Designing a nanobody against GSK3B-interacting protein

An arginine stands among the leucines of a helix near the end of GSK3B-interacting protein, a long, positively charged side chain in oily company. That helix is part of the surface our nanobody faces. All structures and binding effects described here are inferred by computation, not observed in an experiment.

The target sequence: METDCNPMELSSMSGFEEGSELNGFEGTDMKDMRLEAEAVVNDVLFAVNNMFVSKSLRCADDVAYINVETKERNRYCLELTEAGLKVVGYAFDQVDDHLQTPYHETVYSLLDTLSPAYREAFGNALLQRLEALKRDGQS

The starting nanobody: QLQLVESGGGLVQAGGSMRLSCAASGSIIRSLMGWHRQAPGKQRELVAAIFDGTIDYDDSVKGRFTISRDNTKNTVYLQMNSLKVEDTAVYYCARRLGILSEPIYWGQGTQVTVSS

Predicted structure:
């Protein structure tokens, strides 16, 4: 089950590259949800059993799907769009259009509601990461 | 690609206040946003960072500077109070897509000059 979700392959999708006025600035940088999905996974993988961007579900500049298994061994499929993240299934690569789950603005907010183990693991890690950025003089 | 545009810099007397703005061309809600500064002849340094309501400051500005953001306007702010001559620098807005992600996106910078 192979969908190549490579965020750097879509330069042709950037028909708006020079900061085009055509799109305006209404809350979107003709976003690349593939890039955001990989960033989401990298941020929180340490606090869950498994997490990865779906290779079989649609993966594009406007949507990506993320599979996660929490430390409680519960499995979810998450949809990431400009609106945020929401649970769309209770198995890997599962989209159930009948689910009515709320959007969360961040993966942190969503996983905090789903996984007590995630909540415990992530709280201190964020502060440690911010402190590391200060020490590195990183931009 | 995402663009960041800083504004609000200029000349200010020591002890004064100034507010910088960083307008993003797209959503910053899931991003780690930061303000950095670079004084002449010095390395760029992190001044303040914000991710999902968690905020951290460099010790040299703690208590004087406040970072905030308005996700509906895709804008990050740096309120600078009790400015000192050593705060003189070019201030840059930076975006990471998440806490650990690469790459980092930079604005063009805005000059802040604090005169005694």
């Amino acid at each position: 089950m192979e969908t190549d979700c490579n965020p750097m392959e879509l330069s042709s999708m950037s028909g708006f590259e020079e900061g085009s006025e055509l799109n305006g600035f209404e809350g979107t940088d003709m976003k690349d949800m593939r890039l955001e999905a990989e960033a989401v996974v990298n941020d929180v993988l340490f606090a869950v059993n498994n997490m990865f961007v779906s290779k079989s579900l649609r993966c594009a500049d406007d949507v990506a799907y993320i599979n996660v298994e929490t430390k409680e061994r519960n499995r979810y499929c998450l949809e990431l769009t400009e609106a945020g993240l929401k649970v769309v299934g209770y198995a890997f690569d599962q989209v159930d259009d009948h689910l009515q789950t709320p959007y969360h603005e961040t993966v942190y907010s969503l996983l905090d509601t789903l996984s007590p183990a995630y909540r415990e693991a992530f709280g201190n890690a964020l502060l440690q990461r911010l402190e590391a950025l200060k020490r590195d003089g990183q931009s | 690609q995402l663009q960041l545009v800083e504004s609000g810099g200029g000349l200010v007397q020591a002890g004064g206040s100034m507010r910088l703005s960083c307008a993003a061309s797209g959503s910053i809600i899931r991003s780690l946003m930061g303000w950095h500064r670079q004084a002449p002849g010095k390395q760029r340094e992190l001044v303040a960072a914000i991710f999902d309501g968690t905020i951290d400051y460099d010790d040299s500005v703690k208590g004087r500077f406040t970072i905030s953001r308005d996700n509906t306007k895709n804008t990050v702010y740096l309120q600078m109070n009790s400015l000192k001559v050593e705060d003189t620098a070019v201030y840059y807005c930076a975006r990471r897509l998440g806490i650990l992600s690469e790459p980092i996106y930079w604005g063009q910078g805005t000059q802040v000059t604090v005169s005694s």

The arginine is target R129, and the binder's CDR3 loop lies beside it. CDR2 meets target L126, L130 and K134, while CDR1 reaches target E36 and E105. Each trial makes substitutions in the parent, meaning the best binder so far.

Trial 1 combines F51Y, T54I and L100E. In CDR2, F51 rests on target L126 and T54 on L126 and L130; in CDR3, L100 lies against target R129 and hydrogen-bonds through its backbone to D43. Predicted binding is weaker. The variant has no reliable modelled placement, so the cause is unclear.

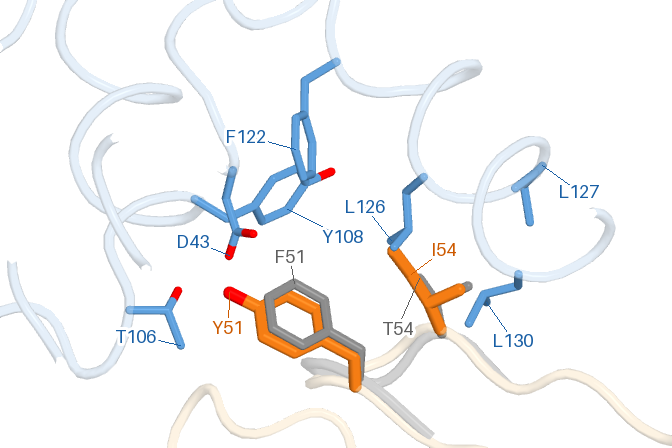
F51Y and T54I near target L126 and L130, with old side chains gray, new ones orange and target residues blue. Throughout, dashed lines are the polar contacts of just the one model drawn; the text counts only contacts that most of the models share.

Trial 2 tries R30K, F51V and D52V. R30, in CDR1, forms a salt bridge with target E36 and touches L80; F51 meets target L126, and D52 grazes target T106 and Y108. The variant is predicted to bind worse, and its position is uncertain. Keeping a positive charge at position 30 is not enough to sustain this combination.

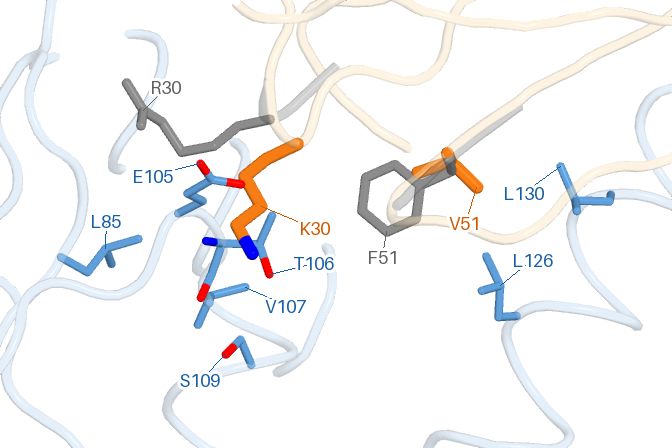
R30K and F51V with target E105, T106 and L126.

Trial 3 brings R30N, T54L and I99F. Beyond the contacts of R30 and T54, this involves CDR3's I99, which nestles against target D43, F122, L126 and R129. The set underperforms in silico and yields no trustworthy structure. Losing a salt bridge or crowding in a ring could each be responsible.

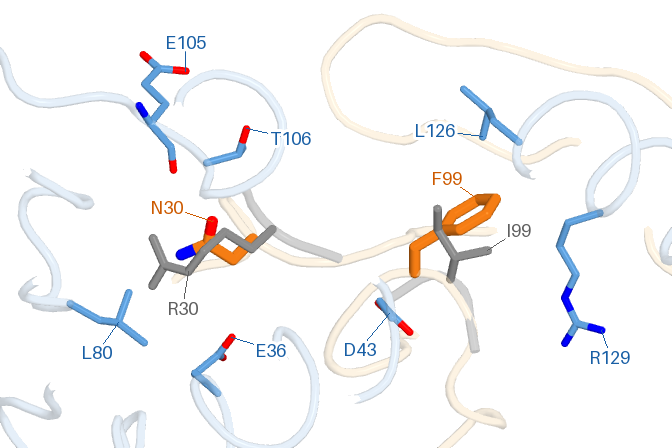
I99F and R30N with target E36, D43, L126 and R129.

Trial 4 makes G26H, I29R and D52S. In CDR1, G26 has no steady partner and I29 leans on target E105, while CDR2's D52 skims target T106 and Y108. Predicted binding is about the same, and the parent stays. The binder shifts, with H26 touching target D32 and R29 pairing with target E105. Contacts lost elsewhere, at target L126 and K134, may offset these gains.

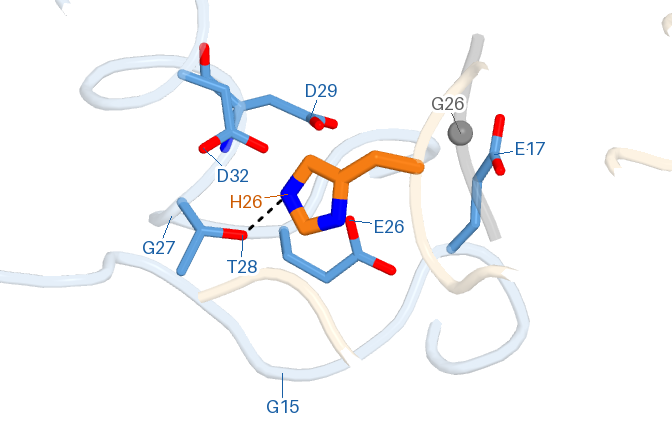
G26H near target E26, D29 and D32.

Trial 5 pairs L32T with R96P. CDR1's L32 brushes target L130 and L133, and CDR3's R96 sits near the like charge of target R129. The pair is expected to reduce affinity. No dependable complex emerges, though proline could distort the loop and threonine offers less nonpolar surface.

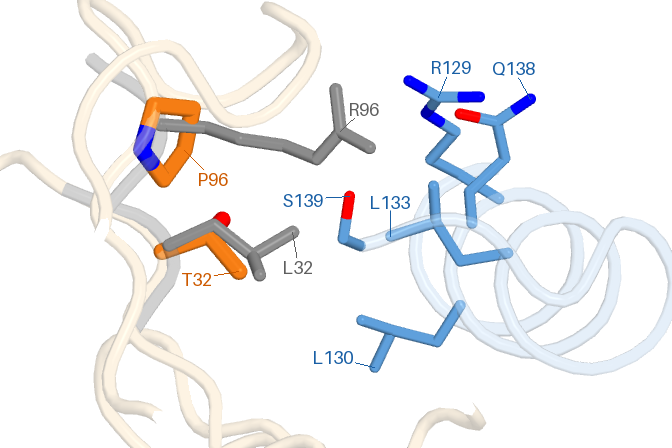
R96P and L32T near target R129, L130 and L133.

In trial 6, L32Y and L97Q replace the leucine near target L130 and L133 and a CDR3 leucine resting on target L35. The variant is predicted to bind worse. With its placement unresolved, tyrosine's bulk and glutamine's polarity are both possible causes.

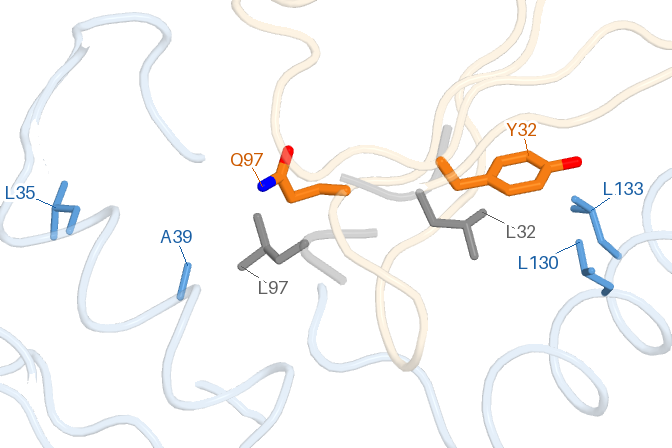
L32Y and L97Q with target L35, L130 and L133.

Trial 7 tests L100R alone, changing the leucine that lies against target R129. This is predicted to diminish binding. The new contacts are uncertain, but another positive charge beside that arginine would plausibly be repelled.

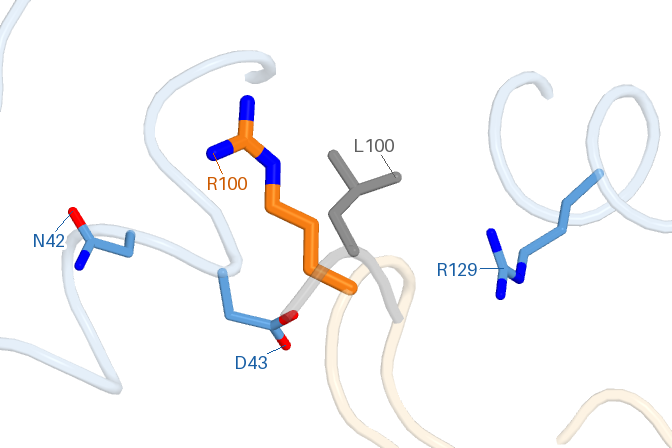
L100R near target N42, D43 and R129.

Trial 8 puts G26R and L32K into CDR1, replacing a free glycine and the leucine bordering target L130 and L133. Predicted binding is weaker, with no convincing arrangement of the complex. Lysine may be a poor neighbor for those leucines, although its effect is not isolated.

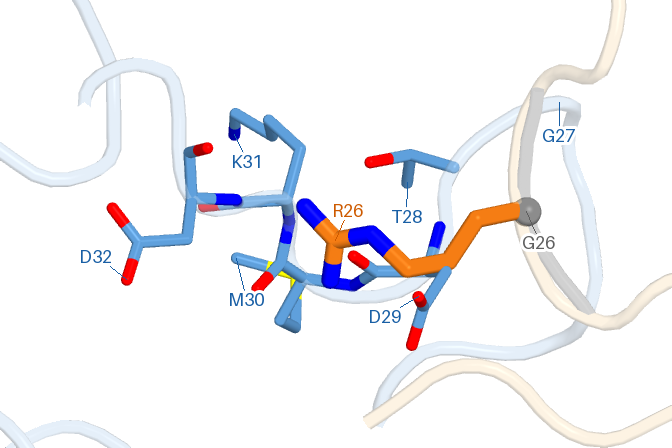
G26R near target D29, K31 and D32.

Trial 9 makes R96E and S101M in CDR3. R96 is close to target R129, and S101 lightly touches target A39 and D43. Predicted binding is much stronger, and this becomes the parent. E96 forms a salt bridge with target R129, and M101 settles against the same arginine. The binder shifts, giving up I99's backbone hydrogen bonds to target D43 and R129. Turning repulsion into attraction is a likely explanation, but methionine's packing may share the credit.

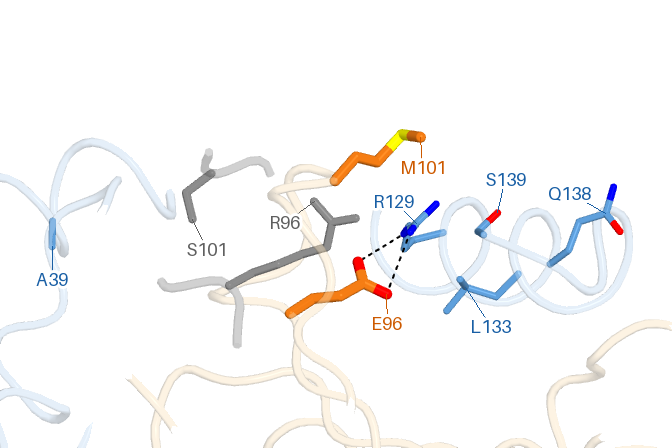
R96E and S101M with target A39, R129 and L133.

Trial 10 tries S27H, E96Q and L100R. CDR1's S27 has no stable contact, E96 pairs with target R129, and L100 now rests on target F46. The variant is predicted to bind far worse. H27 and Q96 find no steady partner, R100 makes a backbone hydrogen bond to target D43, and M101 leaves target R129 as the binder moves. The lost salt bridge probably matters, though L100R was also unfavorable alone in the earlier parent.

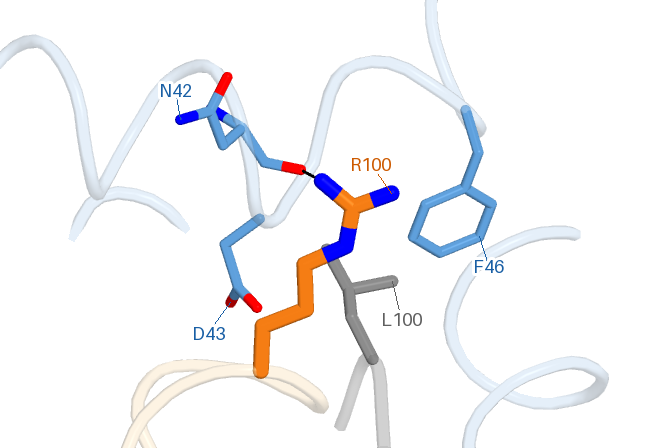
L100R with target N42, D43 and F46.

Trial 11 combines L32Y, F51I and D52Q. In this parent F51 contacts target Y108, F122 and L126, while L32 and D52 only skim the target. The combination is expected to reduce affinity sharply. No reliable structure is available to apportion the loss.

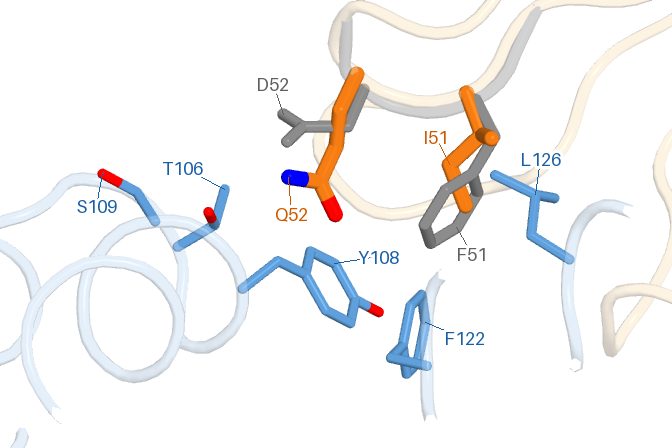
F51I and D52Q near target T106, Y108, F122 and L126.

Trial 12 makes only F51H, replacing the ring that meets target Y108, F122 and L126. It outperforms the parent in silico and is carried forward. Histidine touches the same residues, so the contacts do not explain the gain. A smaller, more polar ring may simply suit this spot.

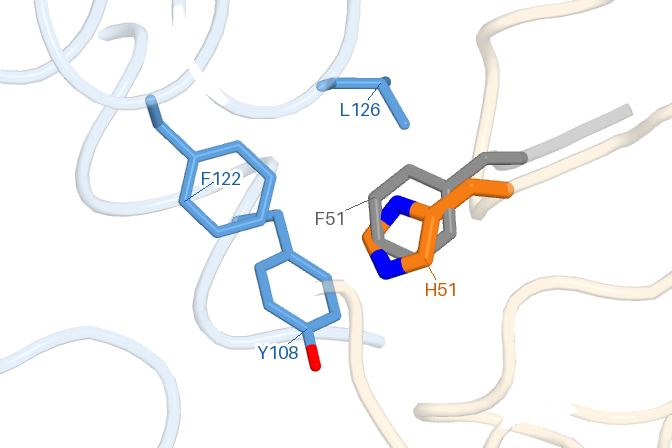
F51H among target Y108, F122 and L126.

Trial 13 pairs H51W, at that same cluster, with Y57V, at a CDR2 residue that grazes target K134. Predicted binding is far weaker, and the binder cannot be placed with confidence. Tryptophan may be too large, but the valine could also contribute.

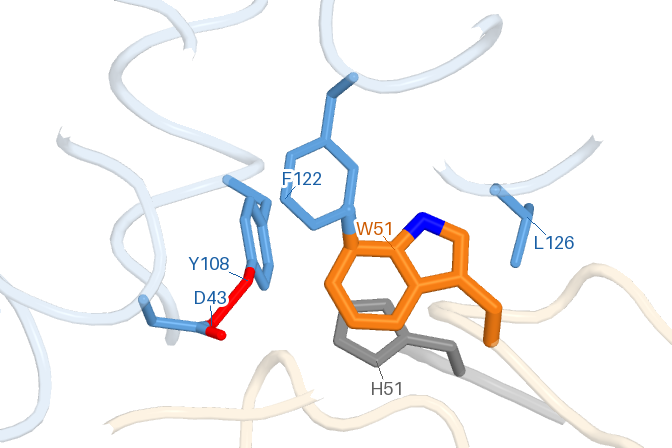
H51W with target D43, Y108, F122 and L126.

Trial 14 introduces G53R in CDR2 and G98S and P103E in CDR3, all at positions without steady target contacts. Together they are predicted to boost binding, giving a new parent. R53 brushes target S109, S98 brushes target D43, and E103 remains free, while binder E102 comes to rest on target R129. Such light contacts explain little; replacing glycines and a proline may instead alter the loops' preferred shapes.

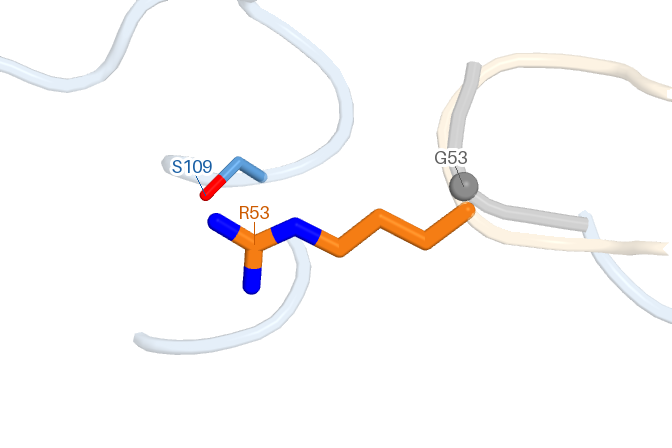
G53R beside target S109.

Trial 15 tests H51I, exchanging the ring against target Y108, F122 and L126 for a branched chain. The variant is predicted to bind worse. Isoleucine keeps Y108 and L126 but misses F122, and binder framework residue Q43 loses a hydrogen bond to target S139. A modestly sized ring seems to span the cluster better.

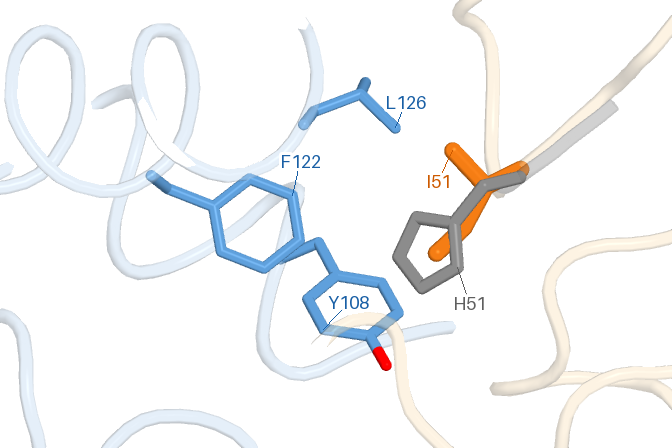
H51I among target Y108, F122 and L126.

Trial 16 makes R30Y. By now R30 forms salt bridges with target E36 and D43 and lies against Y108. The substitution underperforms in silico. Tyrosine touches target V40, T106, V107 and Y108 and adds hydrogen bonds, but the salt bridges disappear, as do neighboring contacts from binder D52 and N71. The new packing apparently cannot replace charge pairing at this acidic patch.

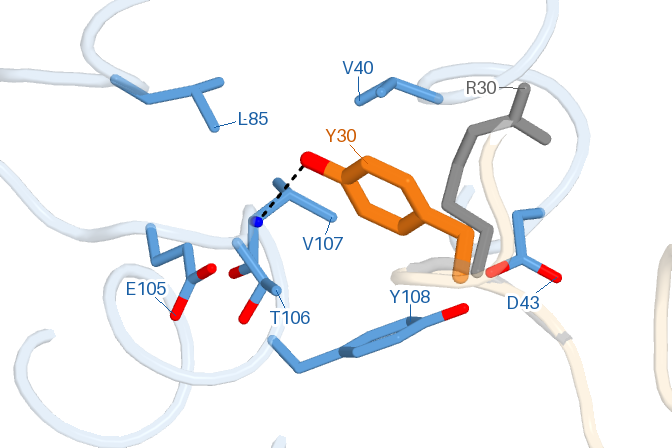
R30Y with target V40, D43, V107 and Y108.

Trial 17 tries G26R alone, where the glycine just reaches target D29. Predicted binding is essentially unchanged, so the parent is kept. Arginine lies along target E26 and G27 and hydrogen-bonds to their backbone. The cost of ordering a flexible side chain may cancel the benefit.

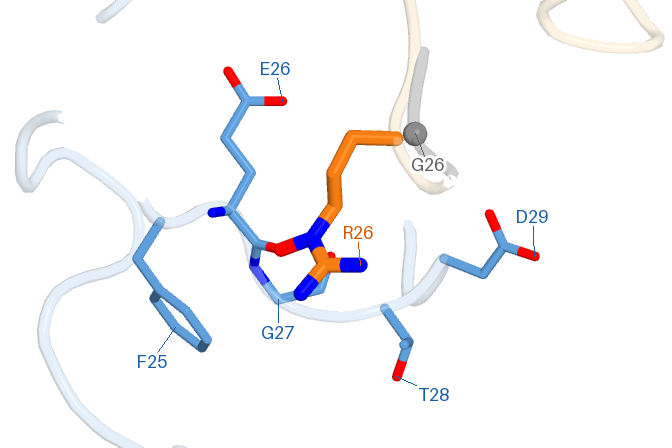
G26R near target E26, G27 and D29.

Trial 18 makes L32Q, at a leucine in light contact with target L126, R129, L130 and L133. It is predicted to diminish binding. Glutamine skims the same residues; binder I99 gains contact with target R129, while binder Q43 loses its hydrogen bond to target S139. These mostly oily surroundings probably favor leucine, consistent with the earlier variants carrying threonine, tyrosine or lysine here.

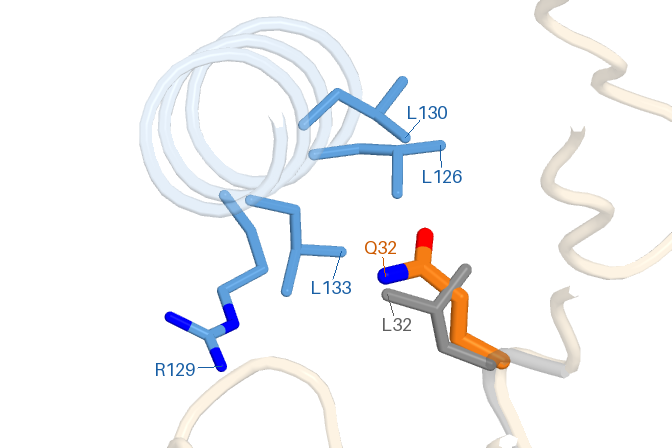
L32Q with target L126, R129, L130 and L133.

The best design is the parent from trial 14, carrying F51H, G53R, R96E, G98S, S101M and P103E. Its interface is confidently modelled, and it is predicted to bind far better than the starting nanobody.

Its sequence: QLQLVESGGGLVQAGGSMRLSCAASGSIIRSLMGWHRQAPGKQRELVAAIHDRTIDYDDSVKGRFTISRDNTKNTVYLQMNSLKVEDTAVYYCARELSILMEEIYWGQGTQVTVSS

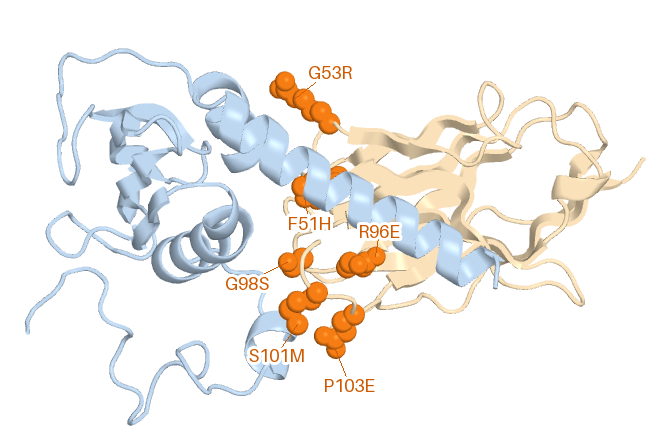
The final complex, with the target pale blue, the binder pale orange and side chains that differ from the start as orange spheres.

The predictions favor a binder that answers this target's charges. Target R129 is best met by glutamate at binder position 96, introduced together with methionine at 101. Target E36 and D43 call for arginine at 30, and target K134 pairs with aspartate at 56.

Between the charges, the predictions favor well-sized packing: histidine at binder position 51 against target Y108, F122 and L126, isoleucine at 99 against target F122, A125 and L126, leucine at 100 on target F46, and leucine at 32 beside the helix. Binder R53, S98 and E103 help as a group, for reasons less clear. Avoid positive charge at binder positions 96 and 100, a polar side chain at 32, isoleucine and possibly tryptophan at 51, and trading the salt bridges at 30 for packing. Extra contacts from position 26 bring no predicted gain.